The target is a bacterial DUF427 domain-containing protein: MSSPSRIERVEPGPGQESVWDYPRPPRVERSPATVEVRLDGRVIVRTRNAVRVLETSHPPVYYLPIDDVAPGTLVPVEGTTHCEFKGAASYFDVVSGDARIPRGAWTYPSPVRGYEELATRVAIYPSRMDACTVDGEAVQAQEGDFYGGWLTSGIVGPFKGAPGTWGW

The starting minibinder, 75 residues long, is: QPLEPIYIHSDADGHPLDEDGQLVPVKLPGSEEILKLVFSRALFAKGLSDEEIKRKAIRVLRHMGYDVDEIEIIR

A model of the two together, with the target as the first chain:
């Protein structure tokens, strides 16, 4: 028994979610939260129409309607990656004011069946923005440069991201 | 068939291109061409067996439009 399945979970309190109760393959669910992202002194998106992607060991990743992103913010760039569950991801530079964040956002323009809502939405890396909020609560970025999870007080781990957790 | 590597990951979202991923060259049945699959560092840290590699690769290749049920890992 050498599996990383031996994980000491944090028990969720009232109103909290454990990432270890999230499924794999990931689930998509609508979020009623007001989500806001700021970059270079500007709100680049504010929406109540986000979805969350929930996957075991990961904080939720918020996908925000592309139509709610400020015009001129998302600049498509070349290079794709392939998720075994969701399909091919395409990337954007994120531009606001004098800032340009290379490959700071992504979408699945032709997602696998079951993930259709992602095609009209974009996700970002919270660590690369000035601020992200969920219902006004400041988001901490998921540890590591690979993942775009949004940590808030209602989400408990432990979380995948740091070295030593990559098998989770 | 693409001339460039095919970058594969399996869990949450949004990886940059992982140039330090594990290269797994594969052949498709009836083809002389070798596809270059690159599994992300996070993915291969799980200690994938050949069967797991093949299963994940076939799933991705089918999403990309290949009509495949089997592949051969080149060692």
């Amino acid at each position: 028994m050498s599996s990383p399945s031996r994980i000491e979970r944090v028990e969720p309190g009232p109103g909290q979610e454990s990432v270890w109760d999230y499924p794999r393959p990931p689930r998509v669910e609508r979020s009623p939260a007001t989500v806001e992202v700021r970059l270079d002194g500007r709100v680049i998106v504010r929406t109540r129409n986000a979805v969350r992607v929930l996957e075991t060991s990961h904080p939720p990743v918020y996908y925000l309607p592309i139509d709610d992103v400020a015009p001129g913010t998302l600049v498509p760039v070349e290079g794709t990656t392939h998720c075994e569950f969701k399909g091919a991801a395409s990337y954007f530079d994120v531009v606001s004011g004098d800032a340009r964040i290379p490959r700071g956002a992504w979408t699945y323009p032709s997602p696998v069946r079951g993930y259709e809502e992602l095609a009209t939405r974009v996700a970002i890396y919270p660590s690369r923005m000035d601020a992200c909020t969920v219902d006004g609560e400041a988001v901490q970025a998921q540890e590591g440069d690979f993942y775009g999870g949004w940590l808030t007080s209602g989400i408990v781990g432990p979380f995948k991201g740091a070295p030593g957790t990559w098998g989770w | 068939q693409p001339l460039e590597p095919i970058y594969i990951h399996s869990d949450a979202d949004g990886h940059p291109l992982d140039e330090d991923g594990q290269l797994v060259p594969v052949k498709l049945p009836g083809s002389e061409e070798i596809l270059k699959l690159v599994f992300s560092r996070a993915l291969f840290a799980k200690g994938l067996s050949d069967e797991e590699i093949k299963r994940k690769a076939i799933r991705v290749l089918r999403h990309m439009g290949y009509d495949v049920d089997e592949i051969e890992i080149i060692r």

The site consists mostly of target loops. One, T80 to K86, meets the binder's first strand and second helix. The binder loop following that strand reaches target H58, Y63, W106, Y108, F146 and Y147, while the binder's first helix lies against target W166.

All structures and binding effects here are computed predictions, and none is an experimental measurement. Each design edits the parent sequence, the best binder so far, and replaces it only if predicted to be better.

## Design 1: positions 6 and 10

What does I6→V + S10→I do? In the binder's first strand, I6 rests on target H82, while loop residue S10 hydrogen-bonds to target E84 and touches F85.

The modelled interface deteriorates. V6 has no consistent partner, I10 only grazes H82, and binder H9 loses its backbone bond to E84. Either edit could be loosening the hold on this target loop.

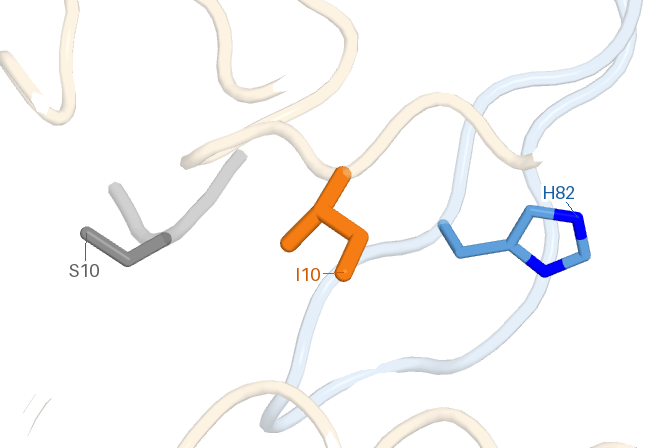
S10→I near target H82, with the old binder overlaid on the new pose, the old side chain gray, the new one orange and target residues blue. The close-ups each come from a single predicted structure, whose polar contacts are dashed; the text goes by what most predictions agree on, which may be fewer bonds.

## Design 2: positions 11 and 17

How does D11→M + L17→I fare in the binder loop? D11 forms a salt bridge with target K160 but sits near the like-charged E55. L17 only brushes target T80, T81 and R103.

Predicted binding is about the same, so the parent sequence stays. M11 lies against target Y147 and K160, its backbone bonding to K86, and I17 meets R103. New packing and relief from repulsion may offset the lost salt bridge.

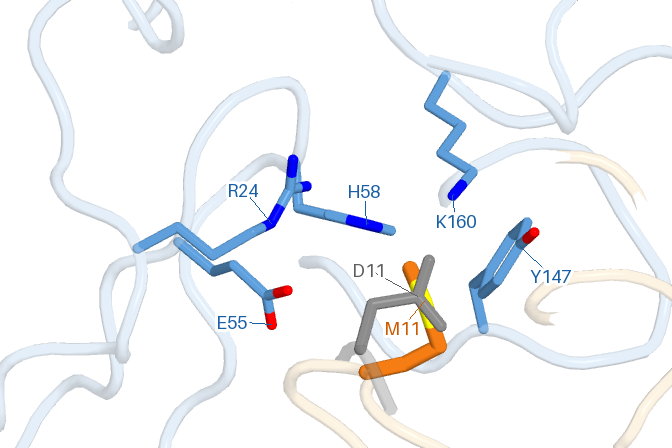
D11→M with target R24, E55, H58, Y147 and K160.

## Design 3: position 12

Binder loop residue A12 touches target H58 and bonds through its backbone to E55. What follows from A12→V?

The model sees little difference, and the edit is dropped. V12 leans on target F146 and Y147 instead, apparently trading one set of contacts for another of similar worth.

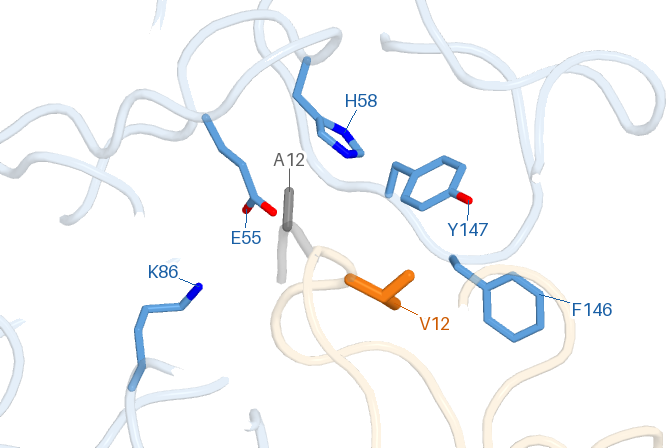
A12→V with target E55, H58, K86, F146 and Y147.

## Design 4: positions 9 and 41

What about H9→N + R41→H? Binder loop residue H9 hydrogen-bonds to target T81 and pairs backbones with H82 and E84. R41, on the first helix, rests on target W166.

The modelled interface improves, and this becomes the parent sequence. N9 keeps the bonds to T81 and H82, while H41 has no lasting contact. Binder S10 leaves E84, but D11 gains a salt bridge to target R24 and a hydrogen bond to H58, and binder H15 pairs backbones with target F146. The loop may be better seated, though neither edit can be credited alone.

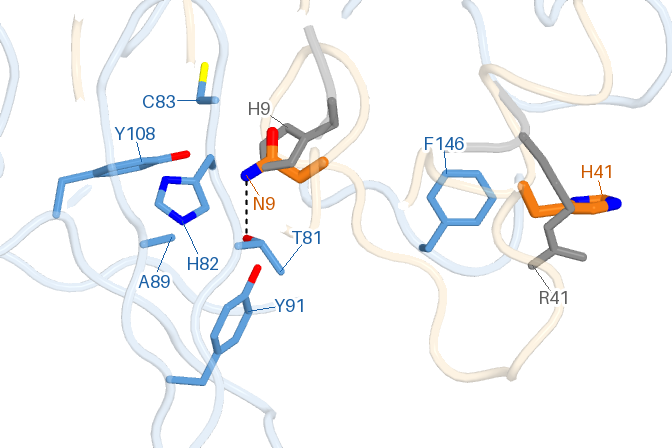
H9→N + R41→H with target residues including T81, H82, C83 and F146.

## Design 5: positions 8 and 59

Binder strand residue I8 skims target H82, and R59 on the second helix forms a salt bridge with target E84. Where does I8→T + R59→N lead?

It leads to a predicted loss. T8 remains marginal, and N59 touches E84 without pairing charges. The missing salt bridge may contribute, as may the loss of binder H15's backbone bond to target F146.

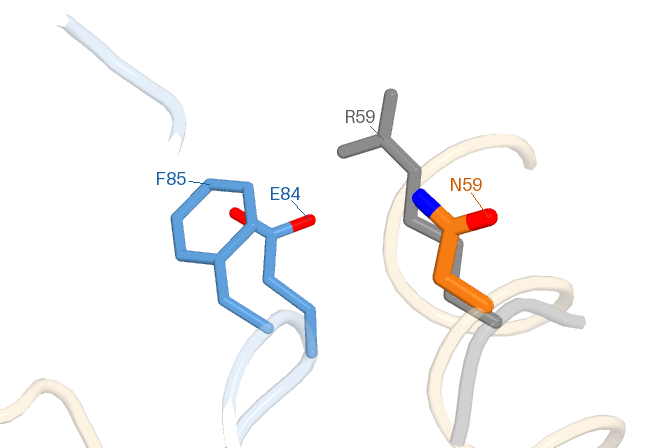
R59→N with target E84 and F85.

## Design 6: position 11

Binder D11 now pairs with target R24 and K160 and hydrogen-bonds to H58 and Y147. What is the effect of D11→P?

Predicted binding hardly changes, and the parent sequence stands. The pose shifts, placing P11 against target Y91, W106 and Y108, while binder A12 and G14 bond to the target backbone at G148 and F146. This alternative seating seems to compensate for the lost charge pairs.

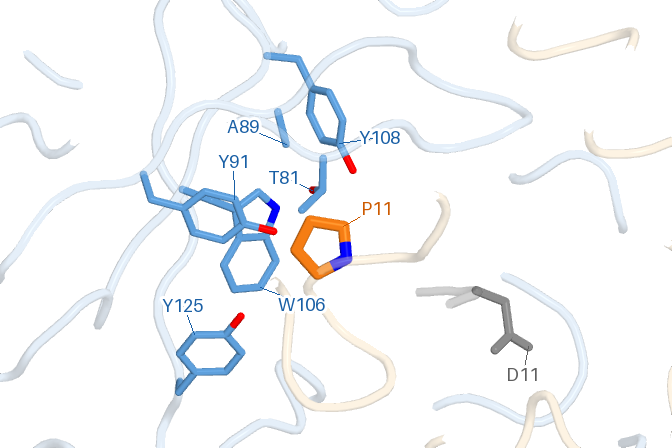
D11→P with target Y91, W106, Y108 and Y125, the old binder overlaid on the new pose.

## Design 7: positions 6 and 8

How does the first strand respond to I6→R + I8→V? I6 lies on target H82, which I8 only grazes.

By the model, this design is far less likely to bind. It has no reliable pose, so new contacts cannot be read. A charged side chain may suit the spot beside H82 poorly, but the two edits cannot be separated.

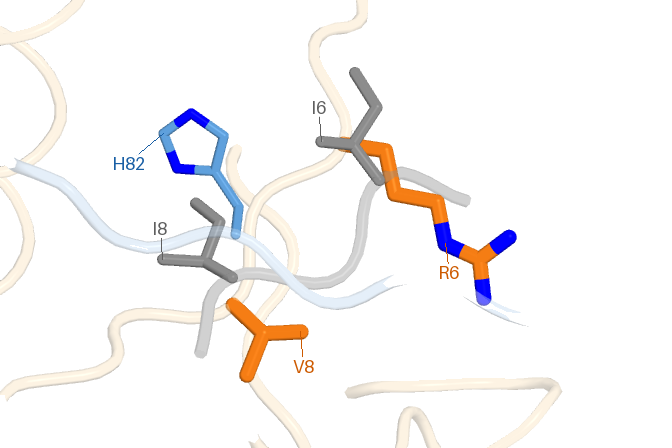
I6→R + I8→V with target H82.

## Design 8: position 13

Binder loop residue D13 hydrogen-bonds to target Y63 and Y108, forms a salt bridge with K86 and touches W106. What happens with D13→Y?

The edit is predicted to diminish binding. Y13 gives up all these partners and rests on target F146. A small carboxylate can accept hydrogen bonds from tyrosines while pairing with lysine, a role that a bulky neutral ring probably cannot fill.

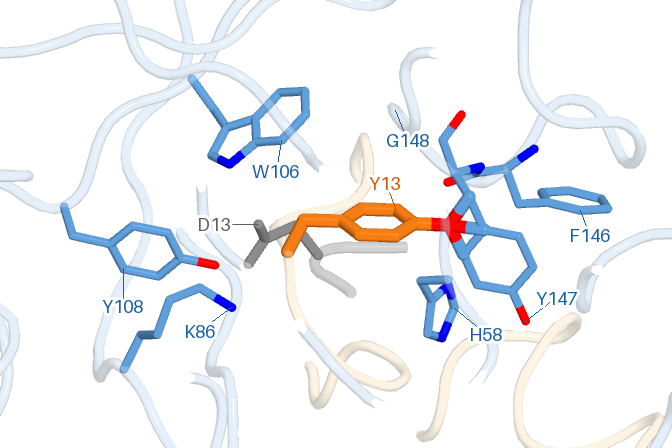
D13→Y with target K86, W106, Y108 and F146.

## Design 9: positions 8 and 59

What comes of I8→F + R59→M? Binder I8 is barely in reach of target H82, whereas R59 pairs with target E84.

The modelled interface deteriorates. The larger F8 still only skims H82. M59 lies against target E84 and F85, but hydrophobic contact may be a poor substitute for arginine beside an acid. F8 could share the blame.

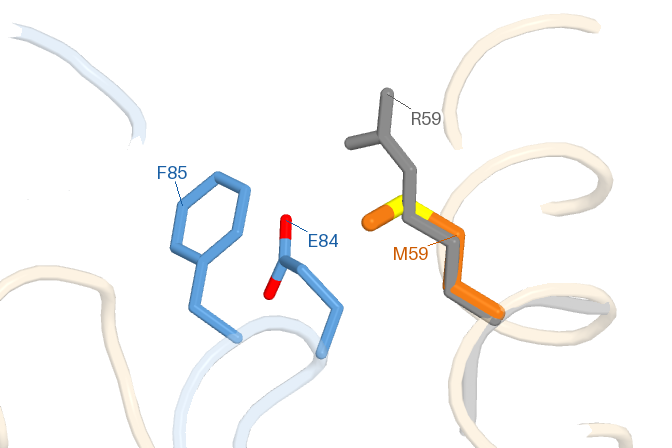
R59→M with target E84 and F85.

## Design 10: positions 11 and 59

Binder D11 has its polar links to target R24, H58, Y147 and K160, and R59 its salt bridge to E84. How does D11→W + R59→V compare?

It is less likely to bind, by the model. W11 touches only H58, and V59 merely sits against E84. Binder R55 picks up a salt bridge to E84, but this seems insufficient to cover the polar contacts lost at both positions.

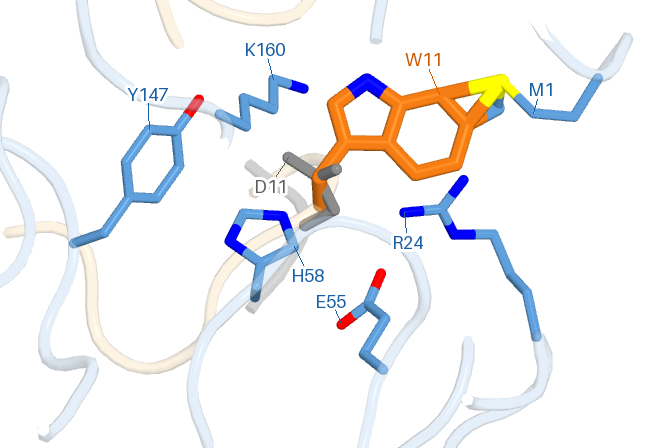
D11→W with target R24, E55, H58, Y147 and K160.

## Design 11: position 56

On the binder's second helix, K56 also forms a salt bridge with target E84. What does K56→N change?

The result is a predicted loss. N56 still touches E84 and hydrogen-bonds to it, while binder D11 and A12 lose bonds to target Y147 and E55. As a lone edit, it suggests that E84 prefers a long, positive partner here to a short, neutral one.

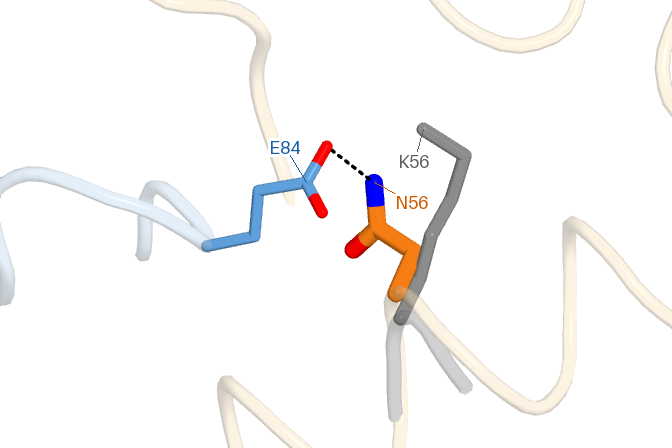
K56→N with target E84.

## Design 12: positions 7 and 46

What does the model make of Y7→H + K46→F? Binder strand residue Y7 touches target T81 and pairs backbones with H82. K46, on the first helix, lies against target W166 and G167.

The pair is predicted to diminish binding. H7 keeps the same contacts, and F46 stays on W166 while exchanging G167 for target K160. These small differences do not explain the outcome.

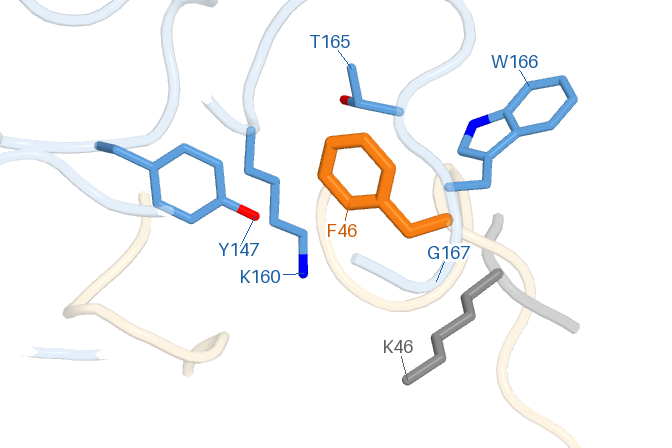
K46→F with target Y147, K160, W166 and G167.

## Design 13: position 11

Binder D11 sits near target E55 as well as its salt-bridge partners R24 and K160. What if D11→K reverses its charge?

The modelled interface deteriorates. The pose shifts, K11 touches target H58 and Y147 without pairing with E55, and binder A12 loses E55 and H58. Methionine and proline are tolerated here, so losing the acid is probably not the whole cause. Repulsion from R24 and K160 may add to it.

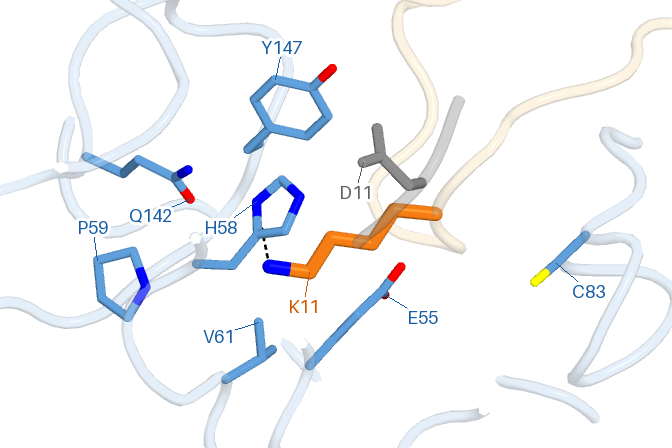
D11→K with target residues including E55, H58 and Y147.

## Design 14: position 42

A42, on the binder's first helix, rests on target F146. How does A42→P turn out?

It is predicted to boost binding and is carried into the parent sequence. P42 contacts both F146 and target W166. Elsewhere, binder D13 gains a hydrogen bond to target W106, S10 settles against Y147 and P16 meets R103. Proline's ring often packs well on aromatic faces, and its rigidity may help position the helix.

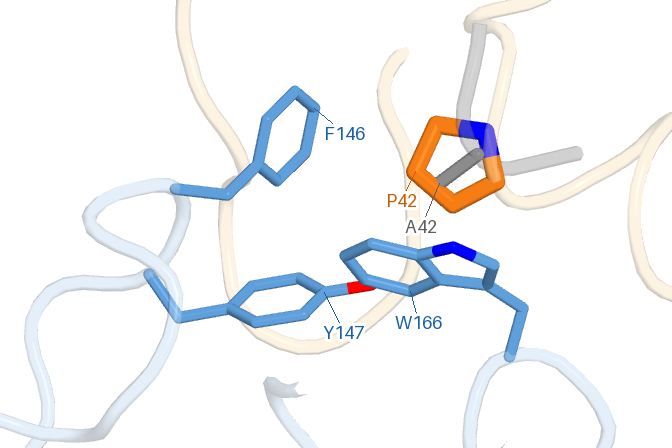
A42→P with target F146, Y147 and W166.

## Design 15: positions 15 and 46

Binder loop residue H15 touches target F146 and pairs backbones with it, while K46 lies on target W166 and G167. What does H15→P + K46→P bring?

It brings a predicted loss. P15 still touches F146 but loses the backbone bond, plausibly because proline has no amide hydrogen to donate. P46 makes no stable contact and may strain the helix. Either edit could be responsible.

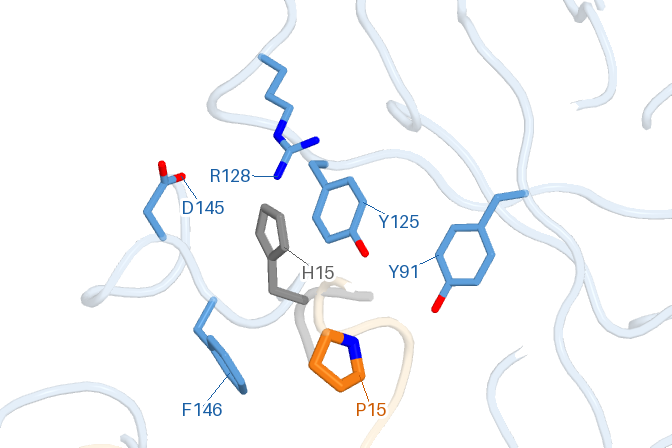
H15→P with target Y91, Y125, R128, D145 and F146.

## Design 16: positions 14 and 46

How does G14→S + K46→P fare? Binder loop residue G14 only brushes target Y91, Y125, F146 and Y147, and K46 meets W166 and G167.

By the model, binding becomes less likely. The S14 backbone bonds to Y125 and P46 keeps W166, but binder S10 loses Y147. The loop seems disturbed, though this pair cannot show which edit matters.

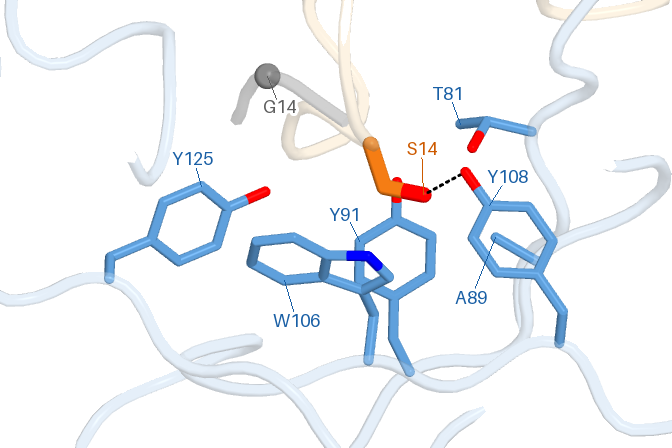
G14→S with target Y91, W106, Y108 and Y125, the old binder overlaid on the new pose.

## Design 17: positions 10 and 59

Binder S10 now hydrogen-bonds to target Y147, and R59 still pairs with target E84. What results from S10→A + R59→K?

The modelled interface deteriorates. K59 preserves the salt bridge. A10 touches target F146 and Y147 but cannot replace serine's hydrogen bond, and binder H15 loses its backbone bond to F146. The missing hydroxyl is a plausible cause, although lysine may also be an imperfect stand-in for arginine.

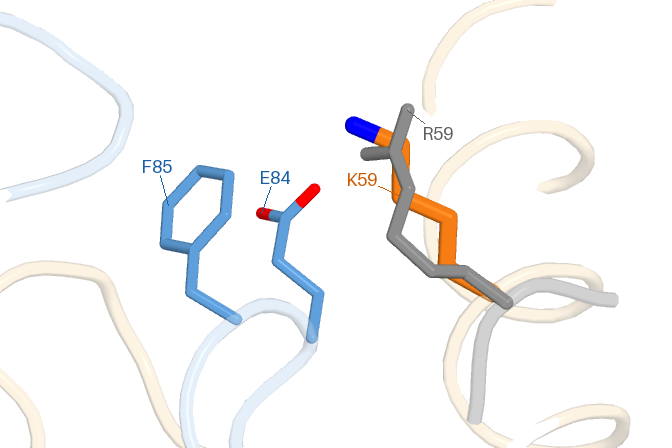
R59→K with target E84 and F85.

## Design 18: position 14

What does G14→S do alone, where the binder's glycine lightly touches target Y91, Y125, F146 and Y147?

It is predicted to diminish binding. S14 lies against F146 and Y147, so the contacts offer no clear explanation. Both designs carrying this serine fall behind, suggesting that the loop needs glycine's small size or backbone freedom.

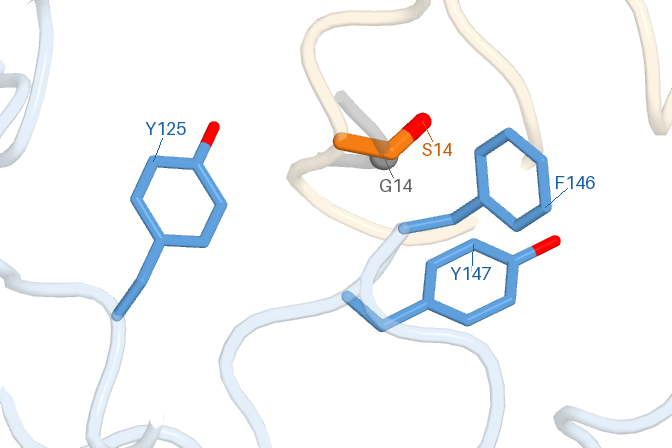
G14→S with target Y125, F146 and Y147.

## What the target wants

The best design is design 14, which carries H9→N + R41→H + A42→P. It has a confidently modelled interface and is predicted to bind better than the start: QPLEPIYINSDADGHPLDEDGQLVPVKLPGSEEILKLVFSHPLFAKGLSDEEIKRKAIRVLRHMGYDVDEIEIIR

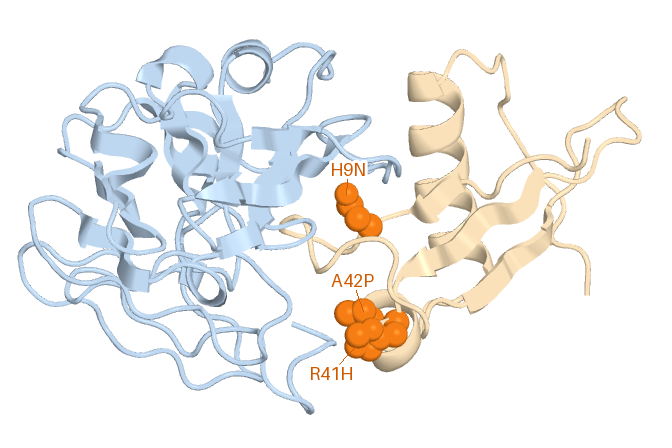
The whole final complex, with the target pale blue, the binder pale orange and side chains that differ from the start as orange spheres.

The predictions favor a binder loop anchored by a small acid at 13, among target Y63, K86, W106 and Y108, followed by glycine at 14. They favor proline at binder 42 against target F146 and W166, and a positive side chain at binder 56 facing target E84. Each preference rests on a single edit.

Evidence from paired edits is less certain. It favors N9 together with H41, and keeping binder I6 on target H82, the S10 hydroxyl on Y147, H15's backbone bond to F146, K46 on W166 and R59 beside E84. Binder Y7 and N9 also pair backbones with target H82.

Binder positions 11 and 12 allow some latitude, with methionine or proline at 11 and valine at 12 giving no clear predicted change. The predictions argue against lysine at 11, tyrosine at 13, serine at 14 and asparagine at 56, and most strongly against combining arginine at 6 with valine at 8.